# Shaping a minibinder against a minor capsid protein

The binder covered a largely helical surface of a minor capsid protein, where aromatic and methionine side chains lay among polar and charged ones.

The target sequence, possibly a single domain of the protein: MIVEFLVCKVAQHLDSKRLEDIVKQKIESVQPYLDSMVLQDSNYFCPLKDSHLQKSSITNTKIGSGLLIWQTPYARAQYYGEKFDHSKQRNPNACAKWFEAAKARWHSKWVRFVNEMLKNS

The starting minibinder, 94 residues long: MAELEALLREALDAIAGPGNYELSVAPAPSGRTAVEVRAWPLGRPKSEREARRAFPMILRPLFSSDDPQAIADRFIRGFRLVFESQRELRRAAQ

Predicted complex (target, then binder):
């Protein structure tokens, strides 16, 4: 299961249609921090049955790439399968589509974070 | 590299606590420096039961500067924001 979430996509939500004088290097310098924040926020909703699914995201995600990766045999089925047992007993917040759930809850936090990082870099 | 590691460890000790993070500083392609931190926002798990809910956060930015103080300042600013955000979230989830 691969999810992509890029700093440049977040910047488009900041009422700017133009990347002003943001140098490529500034954008690239923020991506690792956004990847880390988004991954951890997504894992708030990620099933925790045997922790293998969440741990696979730590192992397989290439921080700085804008790609979040959950890699288990059933990752896609767990992500898209609303009928699946997401083991809410172990993680009461677990659900299908855990990146989308995190985005629905914290997208504005992610936008503010990117703004803060770009303004101070 | 030794100067950068010392600066980072001093700040990480203050933010995350001694023993609650793992730091690696290494050269990276194109003359860059890779700084990797694995950190536990609520501290390392003390049992296997805790370990199932206490996965680390990971940061691994790359820096083109060769000024250790500049690298440390930039890394710690970003690390603090991410780490404190995650600590708040995990404390509220307990």
């Amino acid at each position: 299961m691969i999810v992509e979430f890029l700093v440049c996509k977040v910047a488009q939500h900041l009422d700017s249609k133009r990347l002003e004088d943001i140098v490529k290097q500034k954008i690239e310098s923020v991506q690792p921090y956004l990847d880390s924040m988004v991954l951890q926020d997504s894992n708030y909703f990620c099933p925790l049955k045997d922790s293998h699914l969440q741990k696979s995201s730590i192992t397989n995600t290439k921080i700085g790439s804008g790609l979040l990766i959950w890699q288990t045999p059933y990752a896609r089925a767990q992500y898209y399968g609303e009928k699946f047992d997401h083991s809410k007993q172990r993680n009461p917040n677990a659900c299908a589509k855990w990146f989308e759930a995190a985005k629905a809850r914290w997208h504005s936090k992610w936008v503010r974070f990117v703004n803060e990082m770009l303004k101070n870099s | 590299m030794a100067e950068l590691e010392a600066l980072l460890r001093e700040a990480l000790d203050a933010i995350a606590g001694p023993g609650n993070y793992e730091l690696s500083v290494a050269p990276a392609p194109s003359g860059r420096t890779a700084v990797e931190v694995r950190a536990w926002p609520l501290g390392r798990p003390k049992s296997e039961r805790e370990a199932r809910r206490a996965f680390p956060m990971i940061l691994r930015p790359l820096f083109s500067s060769d000024d250790p103080q500049a690298i440390a300042d930039r890394f710690i600013r970003g690390f603090r924001l991410v780490f404190e955000s995650q600590r708040e979230l995990r404390r509220a989830a307990q």

A loop and the third strand of the binder ran past target Y33, S36, Q40 and Q54, while its second helix faced target M37, Y44, W106, K109 and F113. All structures and effects described here came from computation, not experiment. Each design added script-chosen substitutions to the running best, initially the starting sequence. Substitutions always refer to the binder, and target residues are marked as such.

## Design 1

L59I+F63K, both in the third strand, was predicted to be harmful. L59 had rested on target Y33 and S36, but isoleucine reached only Y33, and P61 lost target P32. K63 gave up a faint contact with target Y33. Branching nearer the backbone may have fitted position 59 less well, although the lysine could also have been responsible.

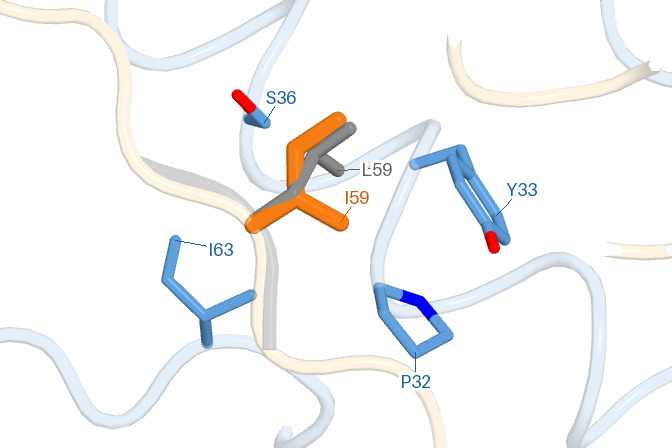
L59I beside target P32, Y33 and S36, with the old side chain gray, the new one orange and target residues blue. Here and below, any dashes link polar atoms that lie close in one sampled model; the text follows the consensus of the predictions, so the two can differ.

## Design 2

With M57L+V82I, predicted binding was stronger, and this became the running best. In the strand, L57 lay against target Q40 as methionine had. In the helix, I82 kept valine's partners, target Y33, M37 and F113, and its extra carbon may have filled that hydrophobic patch better. Hydrogen bonds also appeared from the P56 backbone to target Q40 and from R74 to the backbone of target M117.

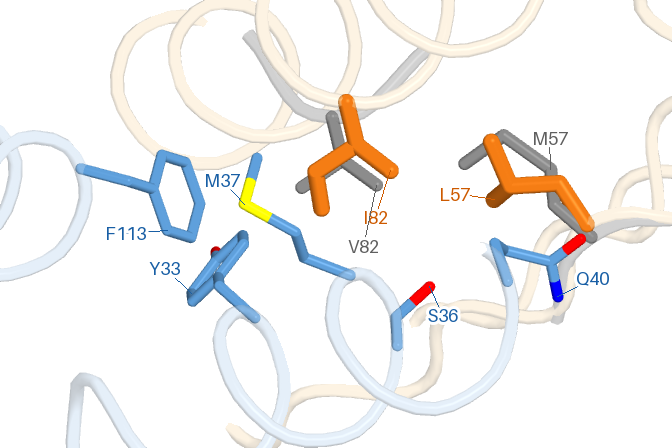
V82I and M57L with target Y33, S36, M37, Q40 and F113.

## Design 3

Computed binding went down sharply with R38K+F55W+R90W. K38 lost a marginal contact with target I58. In the loop, W55 reached target L48 and made a backbone hydrogen bond to target Q40, while helix residue W90 added packing on target Q40 and Y44. However, P56 and R74 lost their hydrogen bonds to the target, suggesting that the bulky rings gained local contacts by shifting the binder.

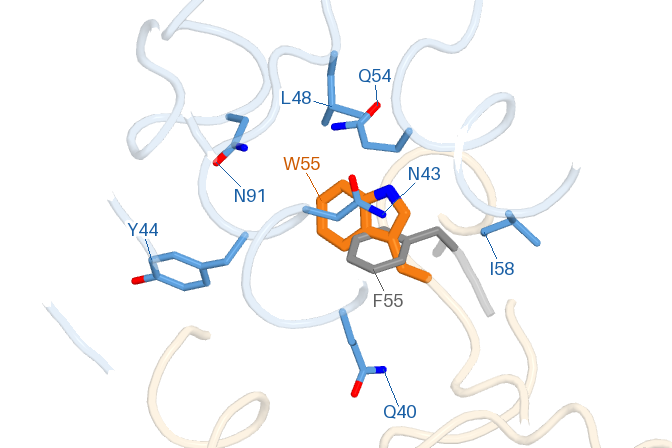
F55W among target Q40, N43, L48 and Q54.

## Design 4

L59E+A93R was predicted to be very harmful. No reliable complex emerged, so the new contacts could not be read. L59 had leaned on the ring of target Y33, a probably unfavorable place for a carboxylate. A93, at the end of the helix, had only grazed the target, but a role for the arginine could not be excluded.

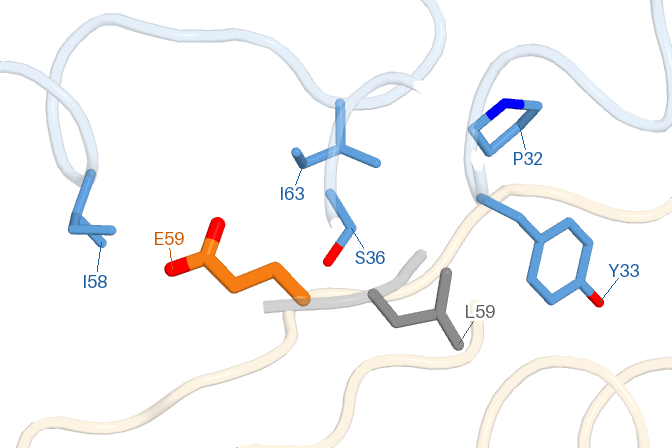
L59E near target P32, Y33 and S36.

## Design 5

Predicted binding was much weaker after the helix substitutions R77S+L81W+I82Q, and the binder's placement became uncertain. R77 had formed a salt bridge with target E116, L81 had touched target F113, and I82 had covered target Y33, M37 and F113. A large ring and a polar amide side by side plausibly disrupted this hydrophobic contact.

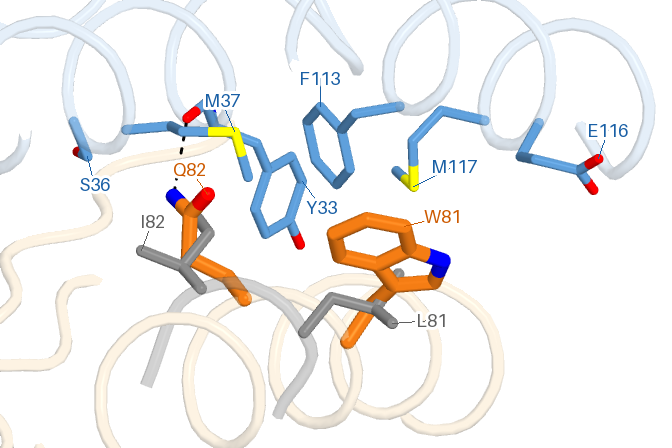
I82Q and L81W facing target Y33, M37, F113 and E116.

## Design 6

Q86S+L89D, farther along the helix, lowered computed binding greatly. S86 hydrogen-bonded to target Q40 but lost glutamine's bond to target D41. D89 gained a salt bridge with target K109 and a hydrogen bond to target W106, yet it abandoned target Y44 and sat near the like charge of target D41. P56 and R74 also lost their hydrogen bonds. The new polar contacts apparently could not repay these losses.

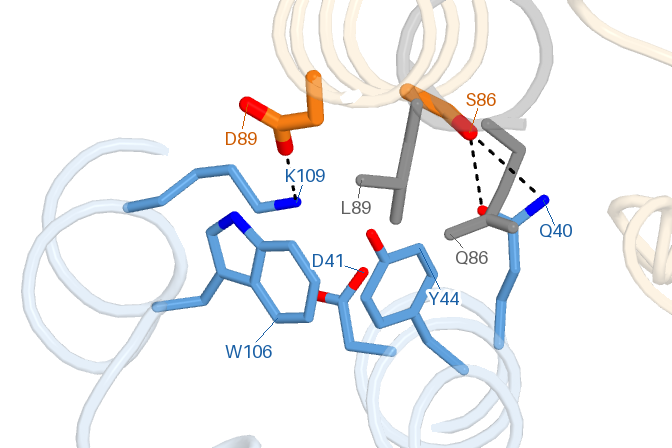
L89D and Q86S with target Q40, D41, Y44, W106 and K109.

## Design 7

The combination R53V+L59F+G78Y was predicted to be severely harmful and gave no dependable binding arrangement. Loop residue R53 had touched target L48, and L59 target Y33. G78, in the helix, had lain just within reach of target Y33, F113 and M117. A glycine so placed may leave room for close approach, which tyrosine would obstruct, particularly with another new ring at 59.

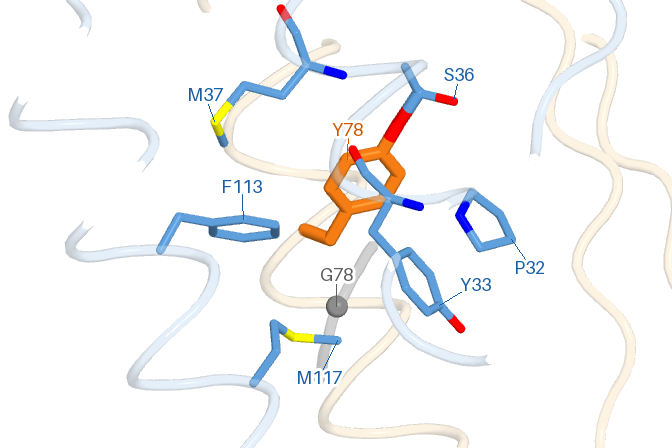
G78Y amid target Y33, M37, F113 and M117.

## Design 8

Computed binding went up with R77F+L81M+S85D, and these helix substitutions were carried forward. F77 traded arginine's salt bridge with target E116 for packing on target M117 and N120. The longer, flexible M81 kept target F113 and also reached E116. D85 turned serine's hydrogen bond with target K109 into a salt bridge, despite the nearby target D41, and R74 gained a hydrogen bond to target N120. Broader packing and charge pairing may both have contributed.

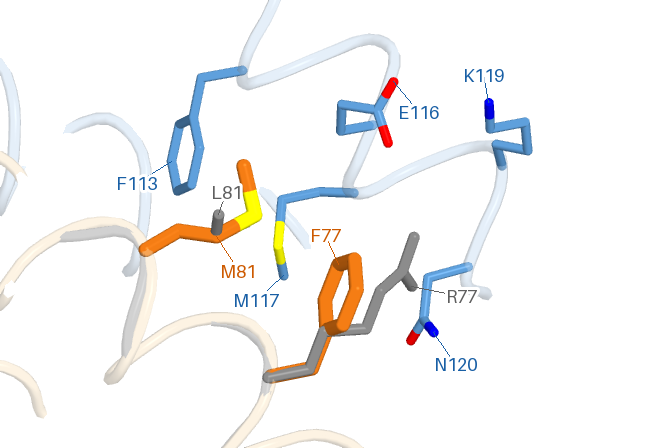
R77F and L81M against target F113, E116, M117 and N120.

## Design 9

M81L+I82V restored two starting residues, and predicted binding was far weaker. L81 no longer reached target E116, V82 lost target M37, and R74 lost its hydrogen bond to target N120. Although F77 picked up target E116, the shorter pair seemed to leave the hydrophobic patch underfilled. Even conservative substitutions could matter greatly here.

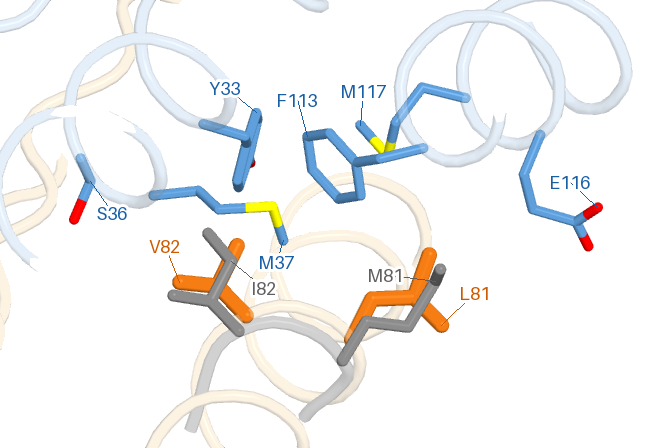
I82V and M81L with target Y33, M37, F113 and E116.

## Design 10

F55L+P61V was predicted to be helpful and gave the new running best. In the loop, L55 kept target N43 and Q54, released target Q40, and reached target K55 and I58. V61 covered target P32 and Y33 just as proline had. Binder I58 gained target L39, and L59 touched target S36. A smaller loop residue and valine's preference for strands may have let this segment settle more closely.

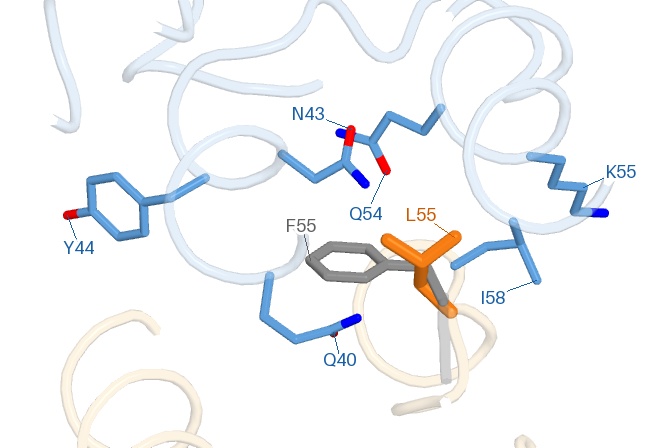
F55L among target Q40, N43, Q54, K55 and I58.

## Design 11

L55F+L89G brought computed binding down. F55 regained target Q40 but lost target K55. G89 had no side chain to replace leucine's packing on target Y44 and W106, and glycine also tends to destabilize helices. Either substitution could have accounted for the decline.

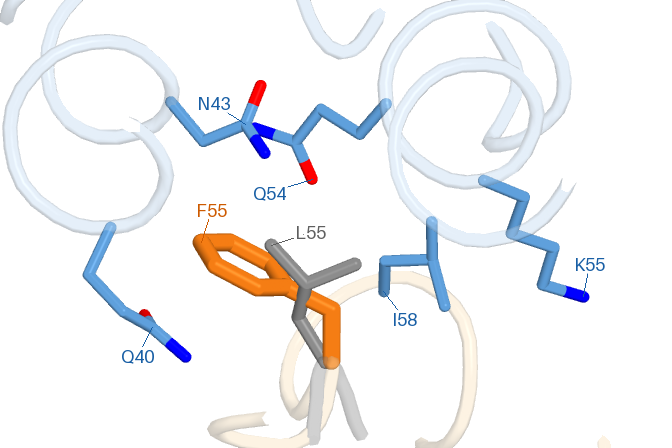
L55F beside target Q40, N43, Q54, K55 and I58.

## Design 12

Predicted binding was weaker with I58Q+D85Y. Q58 kept the strand's backbone hydrogen bond to target S36 and still touched target I63, but lost target L39 and I58, nonpolar partners better suited to isoleucine. Y85 packed on target W106 and K109 and hydrogen-bonded to W106, at the price of the salt bridge. A new backbone hydrogen bond from A51 to target K55 did not offset the losses.

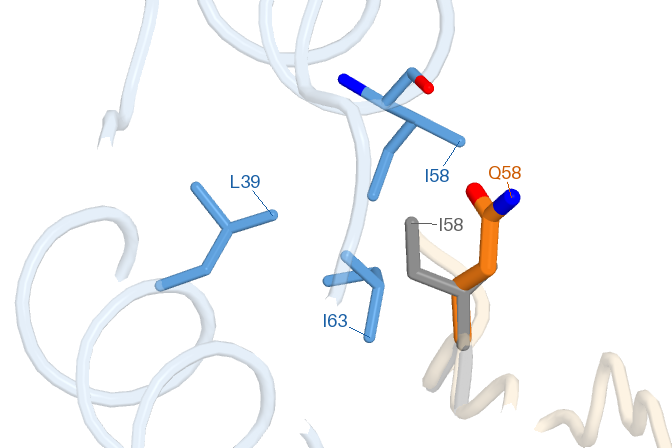
I58Q next to target L39, I58 and I63.

## Design 13

For M81E+I82F, computed binding fell steeply. E81 still touched target F113 but brought a negative charge close to target E116. F82 kept target M37 while exchanging target Y33 and F113 for S36 and Q40, as though too large for isoleucine's site. The strand also lost packing on target S36, L39 and I63. Repulsion and crowding were both plausible causes.

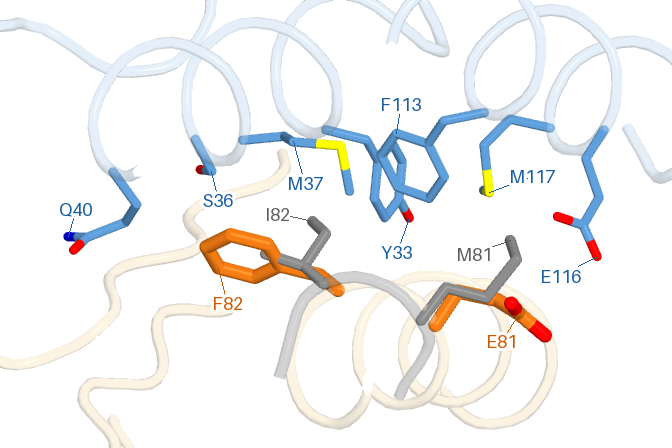
I82F and M81E with target Y33, S36, M37, Q40, F113 and E116.

## Design 14

F63R+F79S was predicted to be highly harmful, and the complex could not be modelled with confidence. Both phenylalanines, one in the strand and one in the helix, had merely brushed target Y33, so direct contacts did not explain the result. They may instead have supported the binder's own hydrophobic core.

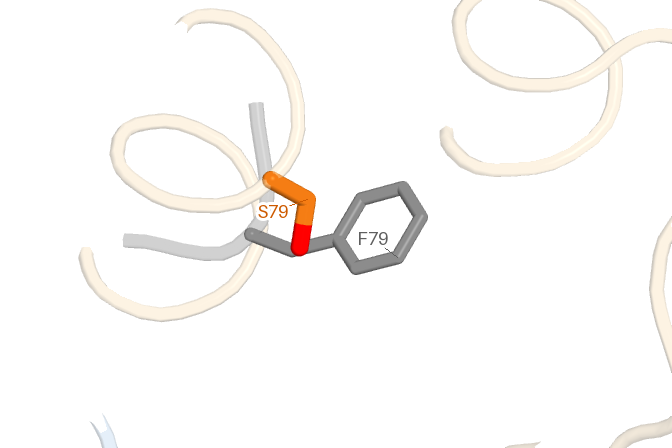
F79S laid onto the earlier design's pose, with no target residue close enough to be drawn.

## Design 15

The helix substitutions R74K+F77Y+L89F weakened predicted binding. R74 had hydrogen-bonded to target N120 and the backbone of M117, whereas lysine, with fewer donors and a shorter reach, scarcely met the target. Y77 added hydrogen bonds to target E116 and N120, and F89 added target R105 to leucine's partners. The loss at 74 may have outweighed these gains.

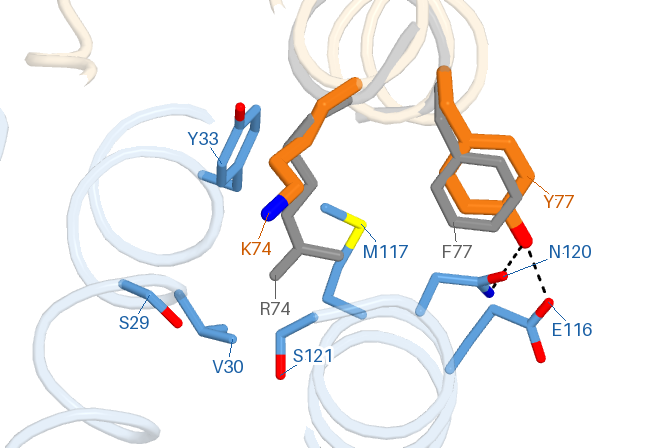
R74K and F77Y near target E116, M117, N120 and S121.

## Design 16

With F75G+D85N, computed binding went far down and no credible pose was found. Neutral asparagine could not preserve the salt bridge from D85 to target K109. However, earlier designs had bound in the models with neutral serine there, which cast suspicion on F75G. F75 had hardly touched target Y33, but glycine could have undermined the helix and its packing within the binder.

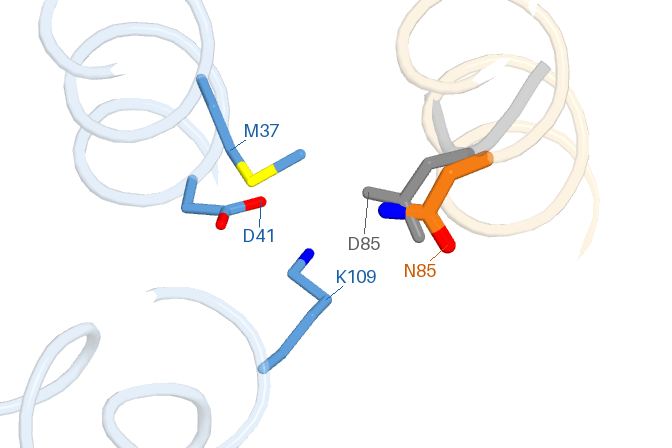
D85N laid onto the earlier design's pose, with target M37, D41 and K109.

## Design 17

L57D+M81Q+I82V made predicted binding much weaker. D57 still lay against target Q40, but the neighboring P56 lost its backbone hydrogen bond to that residue. Q81 kept only target F113, and V82 exchanged target Y33 for S36. L59 and R74 lost packing as well. More polar or smaller side chains apparently loosened both strand and helix.

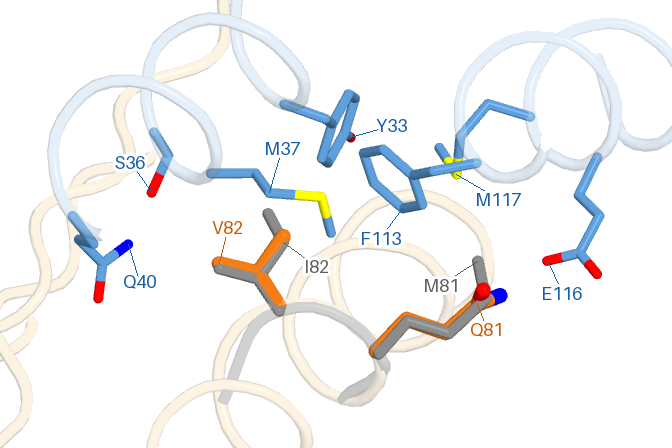
I82V and M81Q facing target Y33, S36, M37, F113 and E116.

## The best design and the target's preferences

Design 10 was the best overall, with a confidently modelled interface and far stronger predicted binding than the start. It carried F55L+M57L+P61V+R77F+L81M+V82I+S85D.

Its sequence: MAELEALLREALDAIAGPGNYELSVAPAPSGRTAVEVRAWPLGRPKSEREARRALPLILRVLFSSDDPQAIADRFIFGFRMIFEDQRELRRAAQ

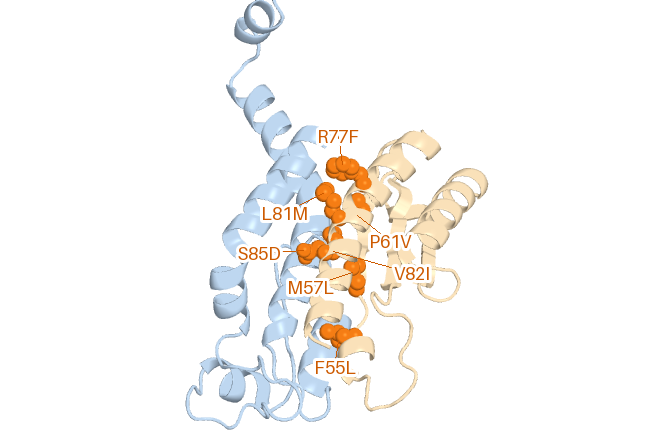
The whole final complex, with the target pale blue, the binder pale orange and side chains that differ from the start as orange spheres.

Because substitutions always came in groups, preferences at single positions remained inferences. Along the loop and strand, the predictions favored medium-sized aliphatic side chains: L55 against target N43, Q54, K55 and I58, L57 against target Q40, I58 against target L39, I58 and I63, and L59 and V61 over target P32 and Y33. Backbone hydrogen bonds from binder positions 56 and 58 to target Q40 and S36 accompanied this packing.

On the helix, they favored M81 and I82 at the hydrophobic patch around target F113, F77 over target M117 and N120, and L89 against target Y44 and W106. Polar contacts flanked the patch, with R74 donating hydrogen bonds to target M117 and N120, D85 pairing with target K109, and R90 bonding to target Q40.

The predictions argued against acidic residues at binder positions 57, 59, 81 and 89, larger rings at 55, 59, 78, 81 and 82, and shortening the pair at 81 and 82. They also favored keeping F63, F75 and F79, which may support the fold. Overall, they preferred a close fit of moderately sized side chains to added contacts that came at the expense of existing ones.